# Designing a nanobody against a bacterial cyclic nucleotide-binding domain

The target is a bacterial protein containing a cyclic nucleotide-binding domain. Its site consists mainly of strands and loops, with several lysines and arginines.

Target sequence: MTPSEKIFSLKGILPFNRLRDSELILIAEITKYRSYAPGEKITSAGRILPKLYITIDGELTAEGPENGEKFPVPQVFGVESLLMDHPIIHSLSASEPGGANCLLINKGHFFTIMYECPELVIGFAETINYSPRIFFQILE

Starting nanobody: EVQLVESGGGQVETGGSLRLSCQASGSIAGFDAFAWFRQRPGKEREFVATIEDDDDEKTYGSSVKGRFTISRDNAKSTVYLQMNSLKPEDTAVYYCYATNEEGKSWGQGTQVTVSS

This is the structural model for those sequences.
């Protein structure tokens, strides 16, 4: 995936759609494109997510370990785990039959872009419009 | 374009072991992830294992966890699947999968048959 294709995709995604082109160039440089095949398991339940997952095509699915209950996964996913080290309570997979194409930001780069682009702190908080307990184990 | 060629398949008795190899025609250092999938008779293709490049993170399907191990050798441009404690249910065609920034590739598959 070319840098120009990454920027074009990011312009359609909250919170990146609010950034200037110079900021999007920075984000495109640190993102890694990953194509997940249909049914490919991304992480097991109980793990701390190592990356921010930005779905640009297809879908991710979270599946509960006990009853197989499935939950829609937000387009920008993993903010809570990266900030708070809260483990995911579901397994995470690429949906069938289409799989998923993602842009990935590792933990170090995630904190770097918030430092370089402070408006992303508020923007990432806006992507969490669900109860964190749906996906993450809250450690007290 | 990179070609992936699986080998190491064959017939083995229940409880036995096999090691599958996936040879890339170019350097595997340019790939971000490798995975194994399998297709059992009359079933859809299912996930077996993935190894990520940047942290060597490994992920397994629930039916093979604890029995199968994925690994890679960049010097040999090869990805492996060590299959231990084999069961008749592991009989399938096993496919190698690789992906990077530019695209994805599938191998042609290798047959594994586990006899009673």
């Amino acid at each position: 995936m070319t840098p120009s294709e990454k920027i074009f995709s990011l312009k359609g995604i909250l919170p990146f759609n609010r950034l200037r082109d110079s900021e999007l160039i920075l984000i495109a440089e640190i993102t890694k494109y990953r194509s997940y095949a249909p049914g490919e398991k991304i992480t097991s339940a109980g793990r701390i997510l190592p990356k921010l997952y930005i779905t640009i095509d297809g879908e991710l699915t979270a599946e509960g370990p006990e009853n197989g209950e499935k939950f829609p996964v937000p387009q920008v996913f993993g903010v809570e785990s990266l900030l708070m080290d809260h483990p995911i309570i579901h397994s995470l997979s690429a949906s069938e039959p289409g799989g998923a194409n993602c842009l990935l930001i590792n933990k170090g780069h995630f904190f770097t872009i918030m430092y370089e682009c402070p408006e992303l702190v508020i923007g990432f908080a806006e992507t969490i419009n669900y109860s964190p307990r749906i996906f993450f184990q809250i450690l007290e | 374009e990179v070609q992936l060629v699986e080998s190491g398949g064959g017939q083995v008795e229940t409880g036995g072991s096999l090691r599958l190899s996936c040879q890339a025609s170019g350097s595997i250092a340019g790939f971000d992830a490798f995975a194994w999938f399998r297709q059992r008779p009359g079933k859809e293709r299912e996930f077996v294992a993935t190894i990520e490049d940047d942290d060597d993170e490994k992920t397994y399907g629930s039916s093979v966890k604890g029995r199968f191990t994925i690994s890679r050798d960049n010097a040999k441009s090869t990805v492996y699947l060590q299959m231990n404690s084999l069961k008749p249910e592991d009989t399938a065609v096993y496919y190698c999968y690789a992906t990077n920034e530019e695209g994805k590739s599938w191998g042609q598959g290798t047959q594994v048959t586990v006899s009673s």

All structures and binding effects here are computed, and only experiments could confirm them. Nanobody numbering is sequential, not by an antibody scheme. Every replacement is in the binder and is made on the current lead, initially the starting nanobody.

## Trial 1: tyrosine 97 to phenylalanine, threonine 99 to alanine, glutamate 101 to threonine

In the binder's CDR3 loop, Tyr97 hydrogen-bonds to the target's Ser35 backbone, Thr99 rests against its Arg34, and Glu101 forms a salt bridge with its Lys6. The variant comes out far behind in the prediction. No reliable pose emerges, perhaps because two polar anchors disappear together.

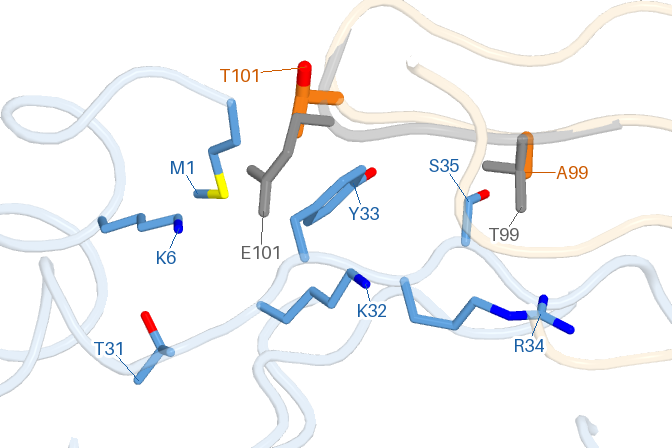
Positions 101 and 99, overlaid on the earlier pose near target Lys6 and Arg34, with old side chains gray, new ones orange and target residues blue. In every panel, a dashed line is a polar contact in that particular model; the text counts only contacts that most of the models share.

## Trial 2: threonine 99 to valine

Thr99 lies against the target's Arg34. Replacing it is predicted to weaken binding sharply, leaving the pose uncertain. Valine is similar in size but lacks the hydroxyl, which may matter in this setting.

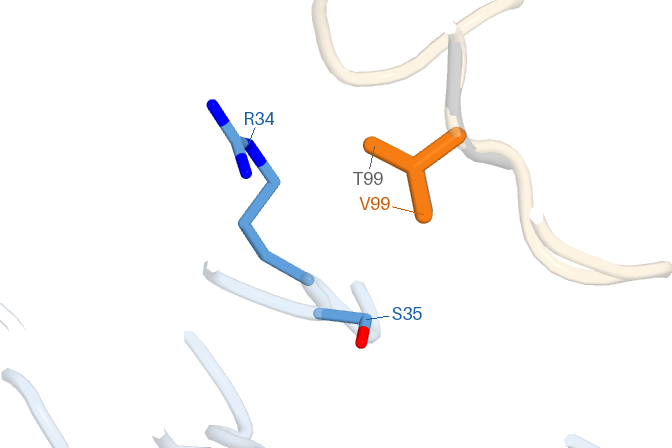
Threonine 99 to valine, overlaid on the earlier pose beside target Arg34 and Ser35.

## Trial 3: isoleucine 28 to valine, aspartate 56 to glycine, threonine 99 to lysine

Ile28 in CDR1 and Asp56 in CDR2 have no lasting target contacts, while Thr99 touches the target's Arg34. The calculation strongly disfavors this set and finds no dependable pose. Repulsion between lysine and that arginine is one possibility.

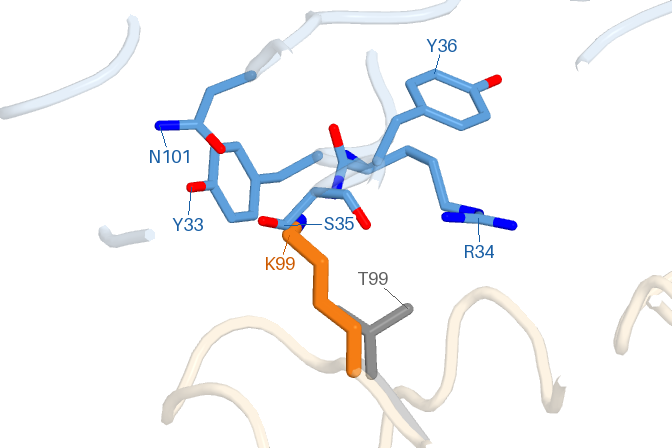
Threonine 99 to lysine, overlaid on the earlier pose near target Arg34.

## Trial 4: aspartate 54 to alanine, glutamate 102 to aspartate

Asp54 in CDR2 grazes the target's Lys32 and Lys51, and Glu102 in CDR3 grazes its Met1. The pair is computed to be very unfavorable, with no settled pose. Losing negative charge near two lysines could contribute.

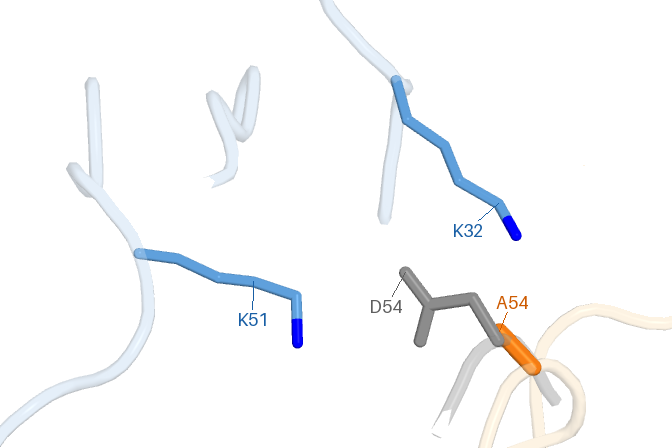
Aspartate 54 to alanine near target Lys32 and Lys51.

## Trial 5: lysine 58 to isoleucine

Lys58 in CDR2 makes no persistent target contact. This replacement comes out ahead in the prediction and becomes the current lead. The Ile58 backbone hydrogen-bonds to the target's Arg47, so the benefit may come from loop positioning or from removing a positive charge.

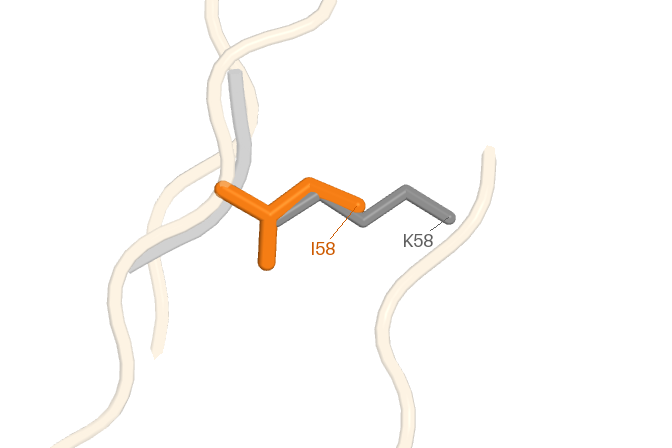
Lysine 58 to isoleucine, with no target residue close enough to draw.

## Trial 6: aspartate 54 to asparagine, threonine 99 to isoleucine, glutamate 101 to aspartate

Asp54 skims the target's Lys32 and Lys51, Thr99 meets its Arg34, and Glu101 binds its Lys6 and Tyr33 backbone. These replacements are expected to hurt greatly, and the binder cannot be placed reliably. The shorter Asp101 may fall short of glutamate's partners.

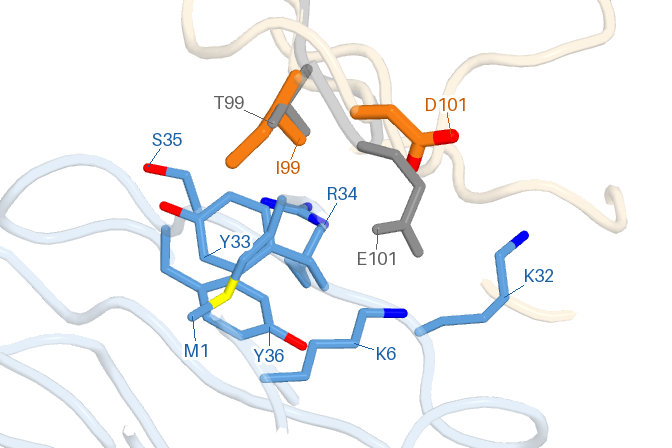
Asp101 and Ile99 replacements, overlaid on the earlier pose near target Lys6, Tyr33 and Arg34.

## Trial 7: aspartate 32 to glutamine, threonine 99 to asparagine, glutamate 102 to valine

Asp32 in CDR1 pairs with the target's Lys32, Thr99 contacts its Arg34, and Glu102 brushes its Met1. The combination is heavily disfavored by the calculation. Asn99 and Val102 keep similar contacts, but Gln32 trades the salt bridge for a hydrogen bond to the target's Tyr33 backbone, plausibly a poor exchange.

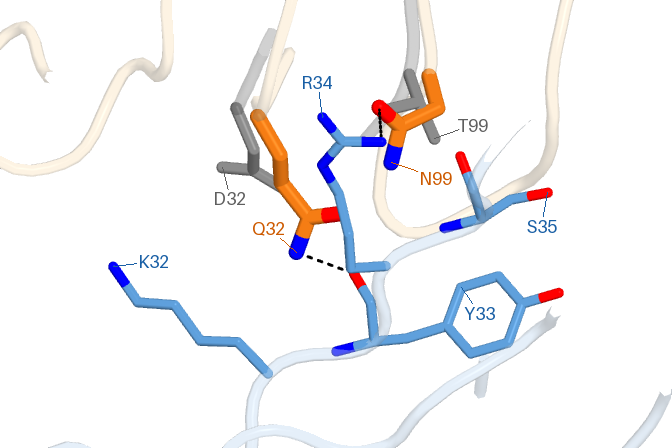
Gln32 and Asn99 replacements beside target Lys32, Tyr33 and Arg34.

## Trial 8: aspartate 54 to glutamate, threonine 59 to tryptophan

Asp54 lies at the edge of the target's Lys32 and Lys51, while Thr59 in CDR2 sits against its Lys41 and Thr43. Predicted binding weakens greatly, and no clear pose remains. Tryptophan may be too bulky here.

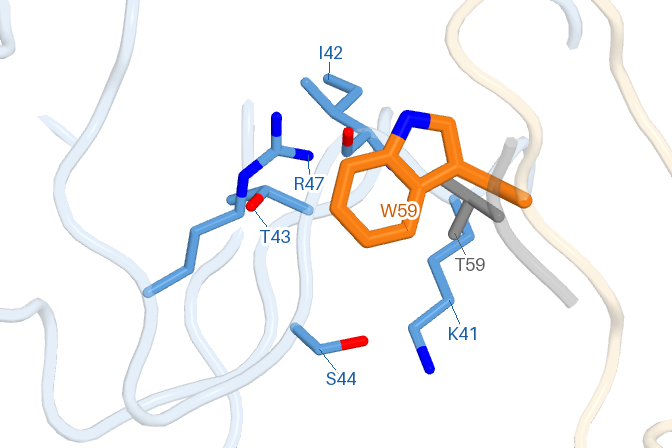
Threonine 59 to tryptophan near target Lys41 and Thr43.

## Trial 9: threonine 59 to glutamine, tyrosine 97 to arginine, threonine 99 to glutamate

Thr59 contacts the target's Lys41 and Thr43, Tyr97 its Ser35 and Ala37, and Thr99 its Arg34. The variant comes out behind in the prediction.

Gln59 hydrogen-bonds to the target's Ser44, while Arg97 and Glu99 form salt bridges with its Glu40 and Arg34, respectively. However, Arg97 also approaches that arginine, and the binder's Phe37 and Thr50 lose contact with target Glu40. These costs may outweigh the new bonds.

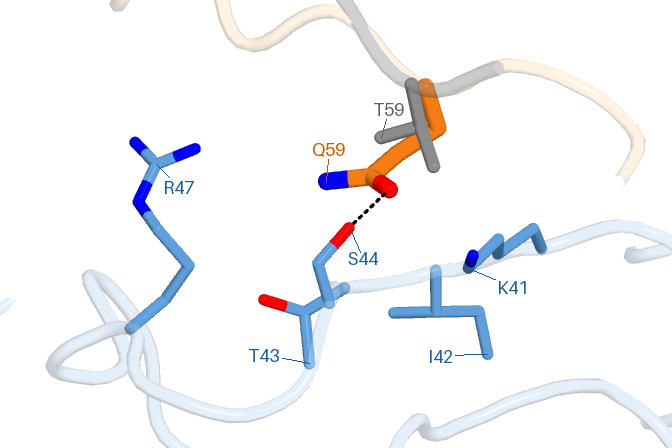
Threonine 59 to glutamine beside target Lys41, Thr43 and Ser44.

## Trial 10: threonine 59 to serine, tyrosine 97 to phenylalanine

Thr59 leans on the target's Lys41 and Thr43, and Tyr97 bonds to its Ser35 backbone. The pair is computed to be strongly unfavorable, with an unresolved pose. Losing either threonine's methyl group or tyrosine's hydroxyl could be responsible.

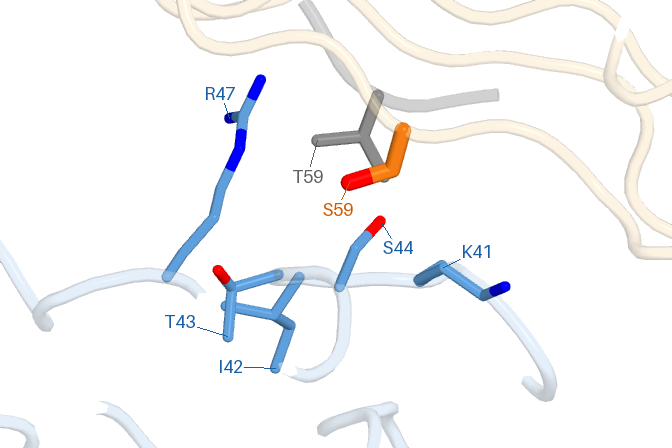
Threonine 59 to serine near target Lys41 and Thr43.

## Trial 11: glutamate 57 to tyrosine, threonine 99 to valine, lysine 104 to arginine

Glu57 in CDR2 forms a salt bridge with the target's Arg47, Thr99 touches its Arg34, and Lys104 in CDR3 just reaches its Ser35. Together the replacements are predicted to strengthen binding, and all three enter the current lead.

Tyr57 lies against the target's Thr43 and Arg47 and hydrogen-bonds to its Thr43 and Ser44 backbone, while the binder's Asp55 takes over the salt bridge. Arg104 hydrogen-bonds to the target's Ser35 and Tyr36 backbone. Val99, disfavored alone in trial 2, now contacts target Arg34 and Ser35, so its effect seems to depend on context. No single replacement can take the credit.

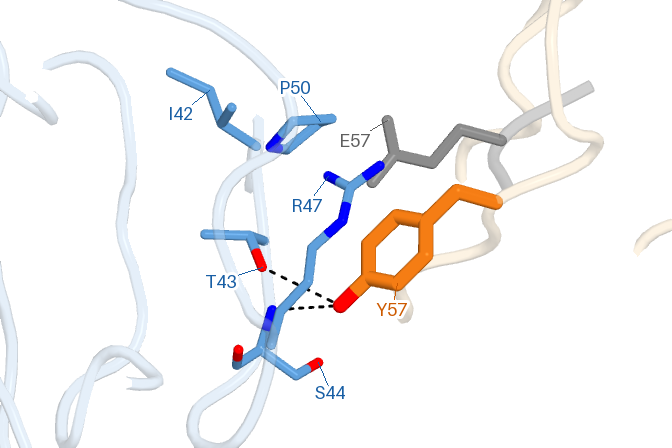
Glutamate 57 to tyrosine beside target Thr43, Ser44 and Arg47.

## Trial 12: aspartate 54 to tryptophan, glutamate 101 to phenylalanine, arginine 104 to serine

Asp54 now pairs with the target's Lys51, Glu101 with its Lys6, and Arg104 bonds to its Ser35. This set falls far behind in the prediction. Trp54 spreads across the target's Lys32, Lys51 and Leu104 to Asn106, but both salt bridges vanish and Ser104 scarcely reaches the target. Added surface apparently cannot offset the lost polar contacts.

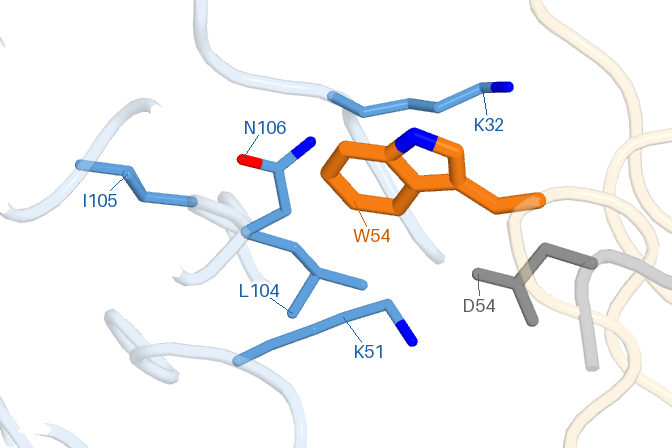
Aspartate 54 to tryptophan near target Lys32, Lys51 and Leu104 to Asn106.

## Trial 13: threonine 50 to phenylalanine, glutamate 52 to aspartate

In CDR2, Thr50 lightly touches the target's Glu40 and Lys41, and Glu52 pairs with its Arg34. The change is expected to hurt considerably and yields no trustworthy pose. Crowding by phenylalanine or aspartate's shorter reach might explain it.

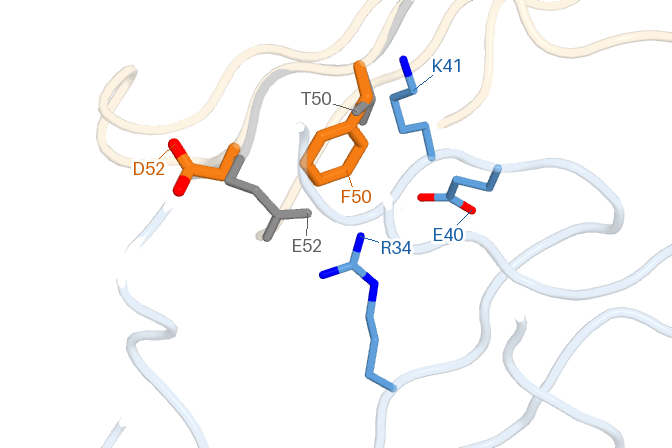
Asp52 and Phe50 replacements, overlaid on the earlier pose near target Arg34, Glu40 and Lys41.

## Trial 14: aspartate 32 to glycine, tyrosine 57 to aspartate, glutamate 101 to isoleucine

Asp32 and Glu101 pair with the target's Lys32 and Lys6, while Tyr57 covers its Thr43 and Arg47. The calculation strongly disfavors the variant and cannot settle its placement. Removing two salt bridges and an aromatic contact probably costs too much.

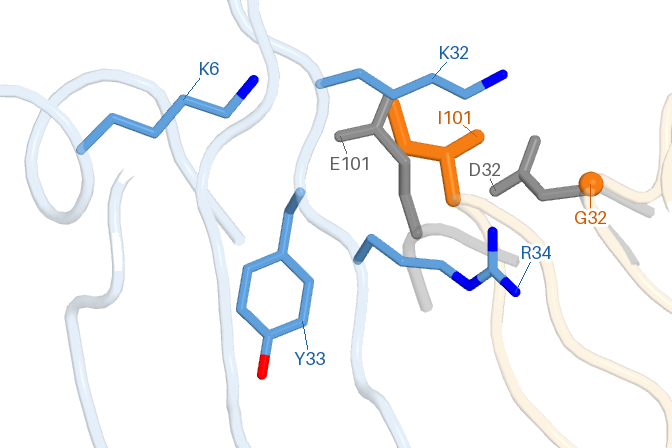
Ile101 and Gly32 replacements, overlaid on the earlier pose near target Lys6 and Lys32.

## Trial 15: aspartate 55 to arginine, tyrosine 57 to histidine

Both Asp55 and Tyr57 engage the target's Arg47. Replacing them is predicted to weaken binding markedly, with no convincing pose. Arg55 would probably turn an attraction into a repulsion.

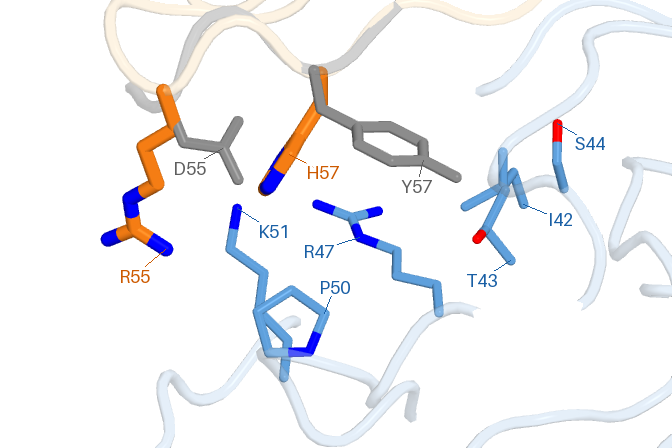
His57 and Arg55 replacements, overlaid on the earlier pose near target Thr43 and Arg47.

## Trial 16: asparagine 100 to threonine

Asn100 in CDR3 has no steady partner on the target. Its replacement is computed to be highly unfavorable, and the pose becomes uncertain. Contacts do not explain this, though asparagine may support the loop's shape.

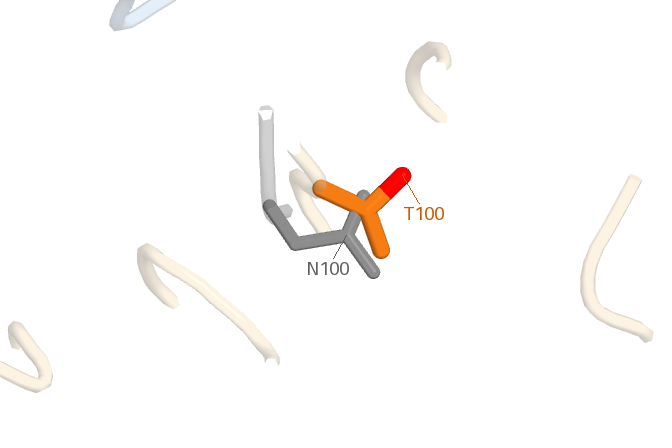
Asparagine 100 to threonine, with no target residue near enough to show.

## Trial 17: threonine 50 to alanine, aspartate 55 to asparagine

Thr50 grazes the target's Glu40 and Lys41, and Asp55 pairs with its Arg47. The variant comes out far behind in the prediction, without a reliable pose. Asparagine keeps aspartate's shape but not its charge, which may be the problem.

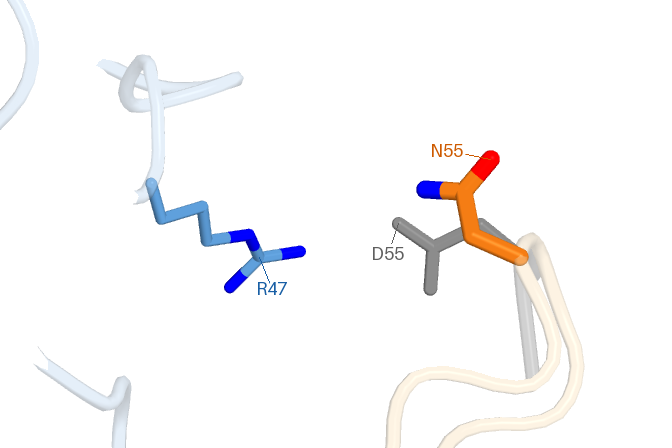
Aspartate 55 to asparagine, overlaid on the earlier pose beside target Arg47.

## Trial 18: aspartate 56 to glycine, glycine 103 to glutamate

Neither Asp56 in CDR2 nor Gly103 in CDR3 steadily touches the target. The pair is favored by the calculation and becomes the current lead. Neither new residue gains a lasting contact, and the binder's Tyr97 loses touch with target Ala37, so contacts leave the gain unexplained.

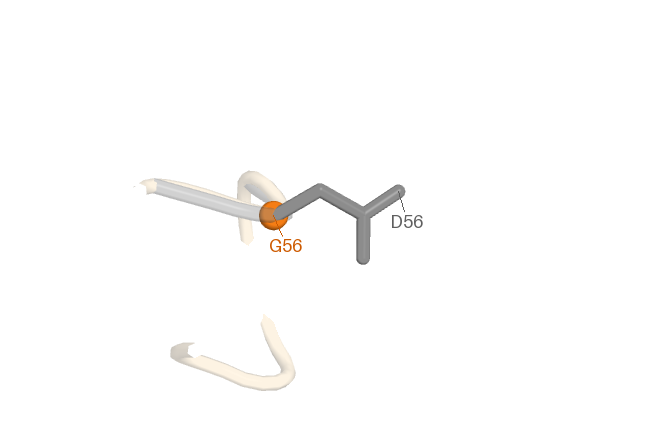
Aspartate 56 to glycine, with no target residue within drawing range.

## The resulting design

The best design overall carries Gly56, Tyr57, Ile58, Val99, Glu103 and Arg104. It comes out far ahead of the start in the prediction, with a confidently modelled interface.

Final nanobody: EVQLVESGGGQVETGGSLRLSCQASGSIAGFDAFAWFRQRPGKEREFVATIEDDDGYITYGSSVKGRFTISRDNAKSTVYLQMNSLKPEDTAVYYCYAVNEEERSWGQGTQVTVSS

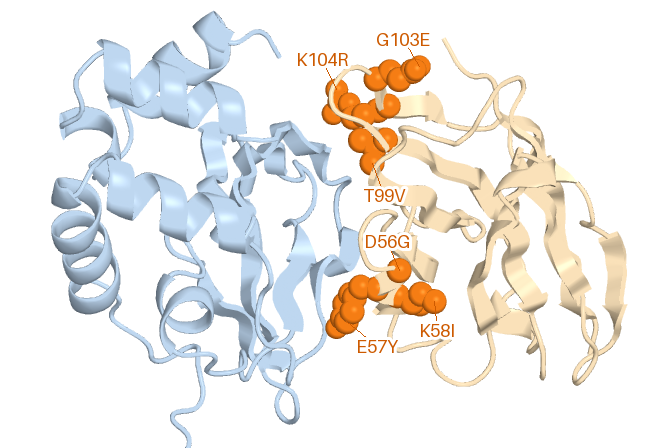
The whole complex, with the target pale blue, the binder pale orange and changed side chains as orange spheres.

## What this target wants from a binder

The predictions favor acidic side chains facing the target's positive charges: binder Asp32, Glu52, Asp54, Asp55 and Glu101 pair with target Lys32, Arg34, Lys51, Arg47 and Lys6, respectively. Framework Phe37 and Phe47 supply aromatic packing around target Ala37 to Lys41.

The favored design also has a hydrogen-bonding aromatic at 57, a compact threonine at 59 and a long hydrogen-bond donor at 104. Isoleucine is favored over lysine at 58, while valine suits 99 only in context.

The calculations argue against replacing Asn100, neutralizing or shortening the paired acids, and adding bulk at 50, 54 or 59. Apart from Asn100, these cautions come from combined replacements, so the individual effects remain uncertain.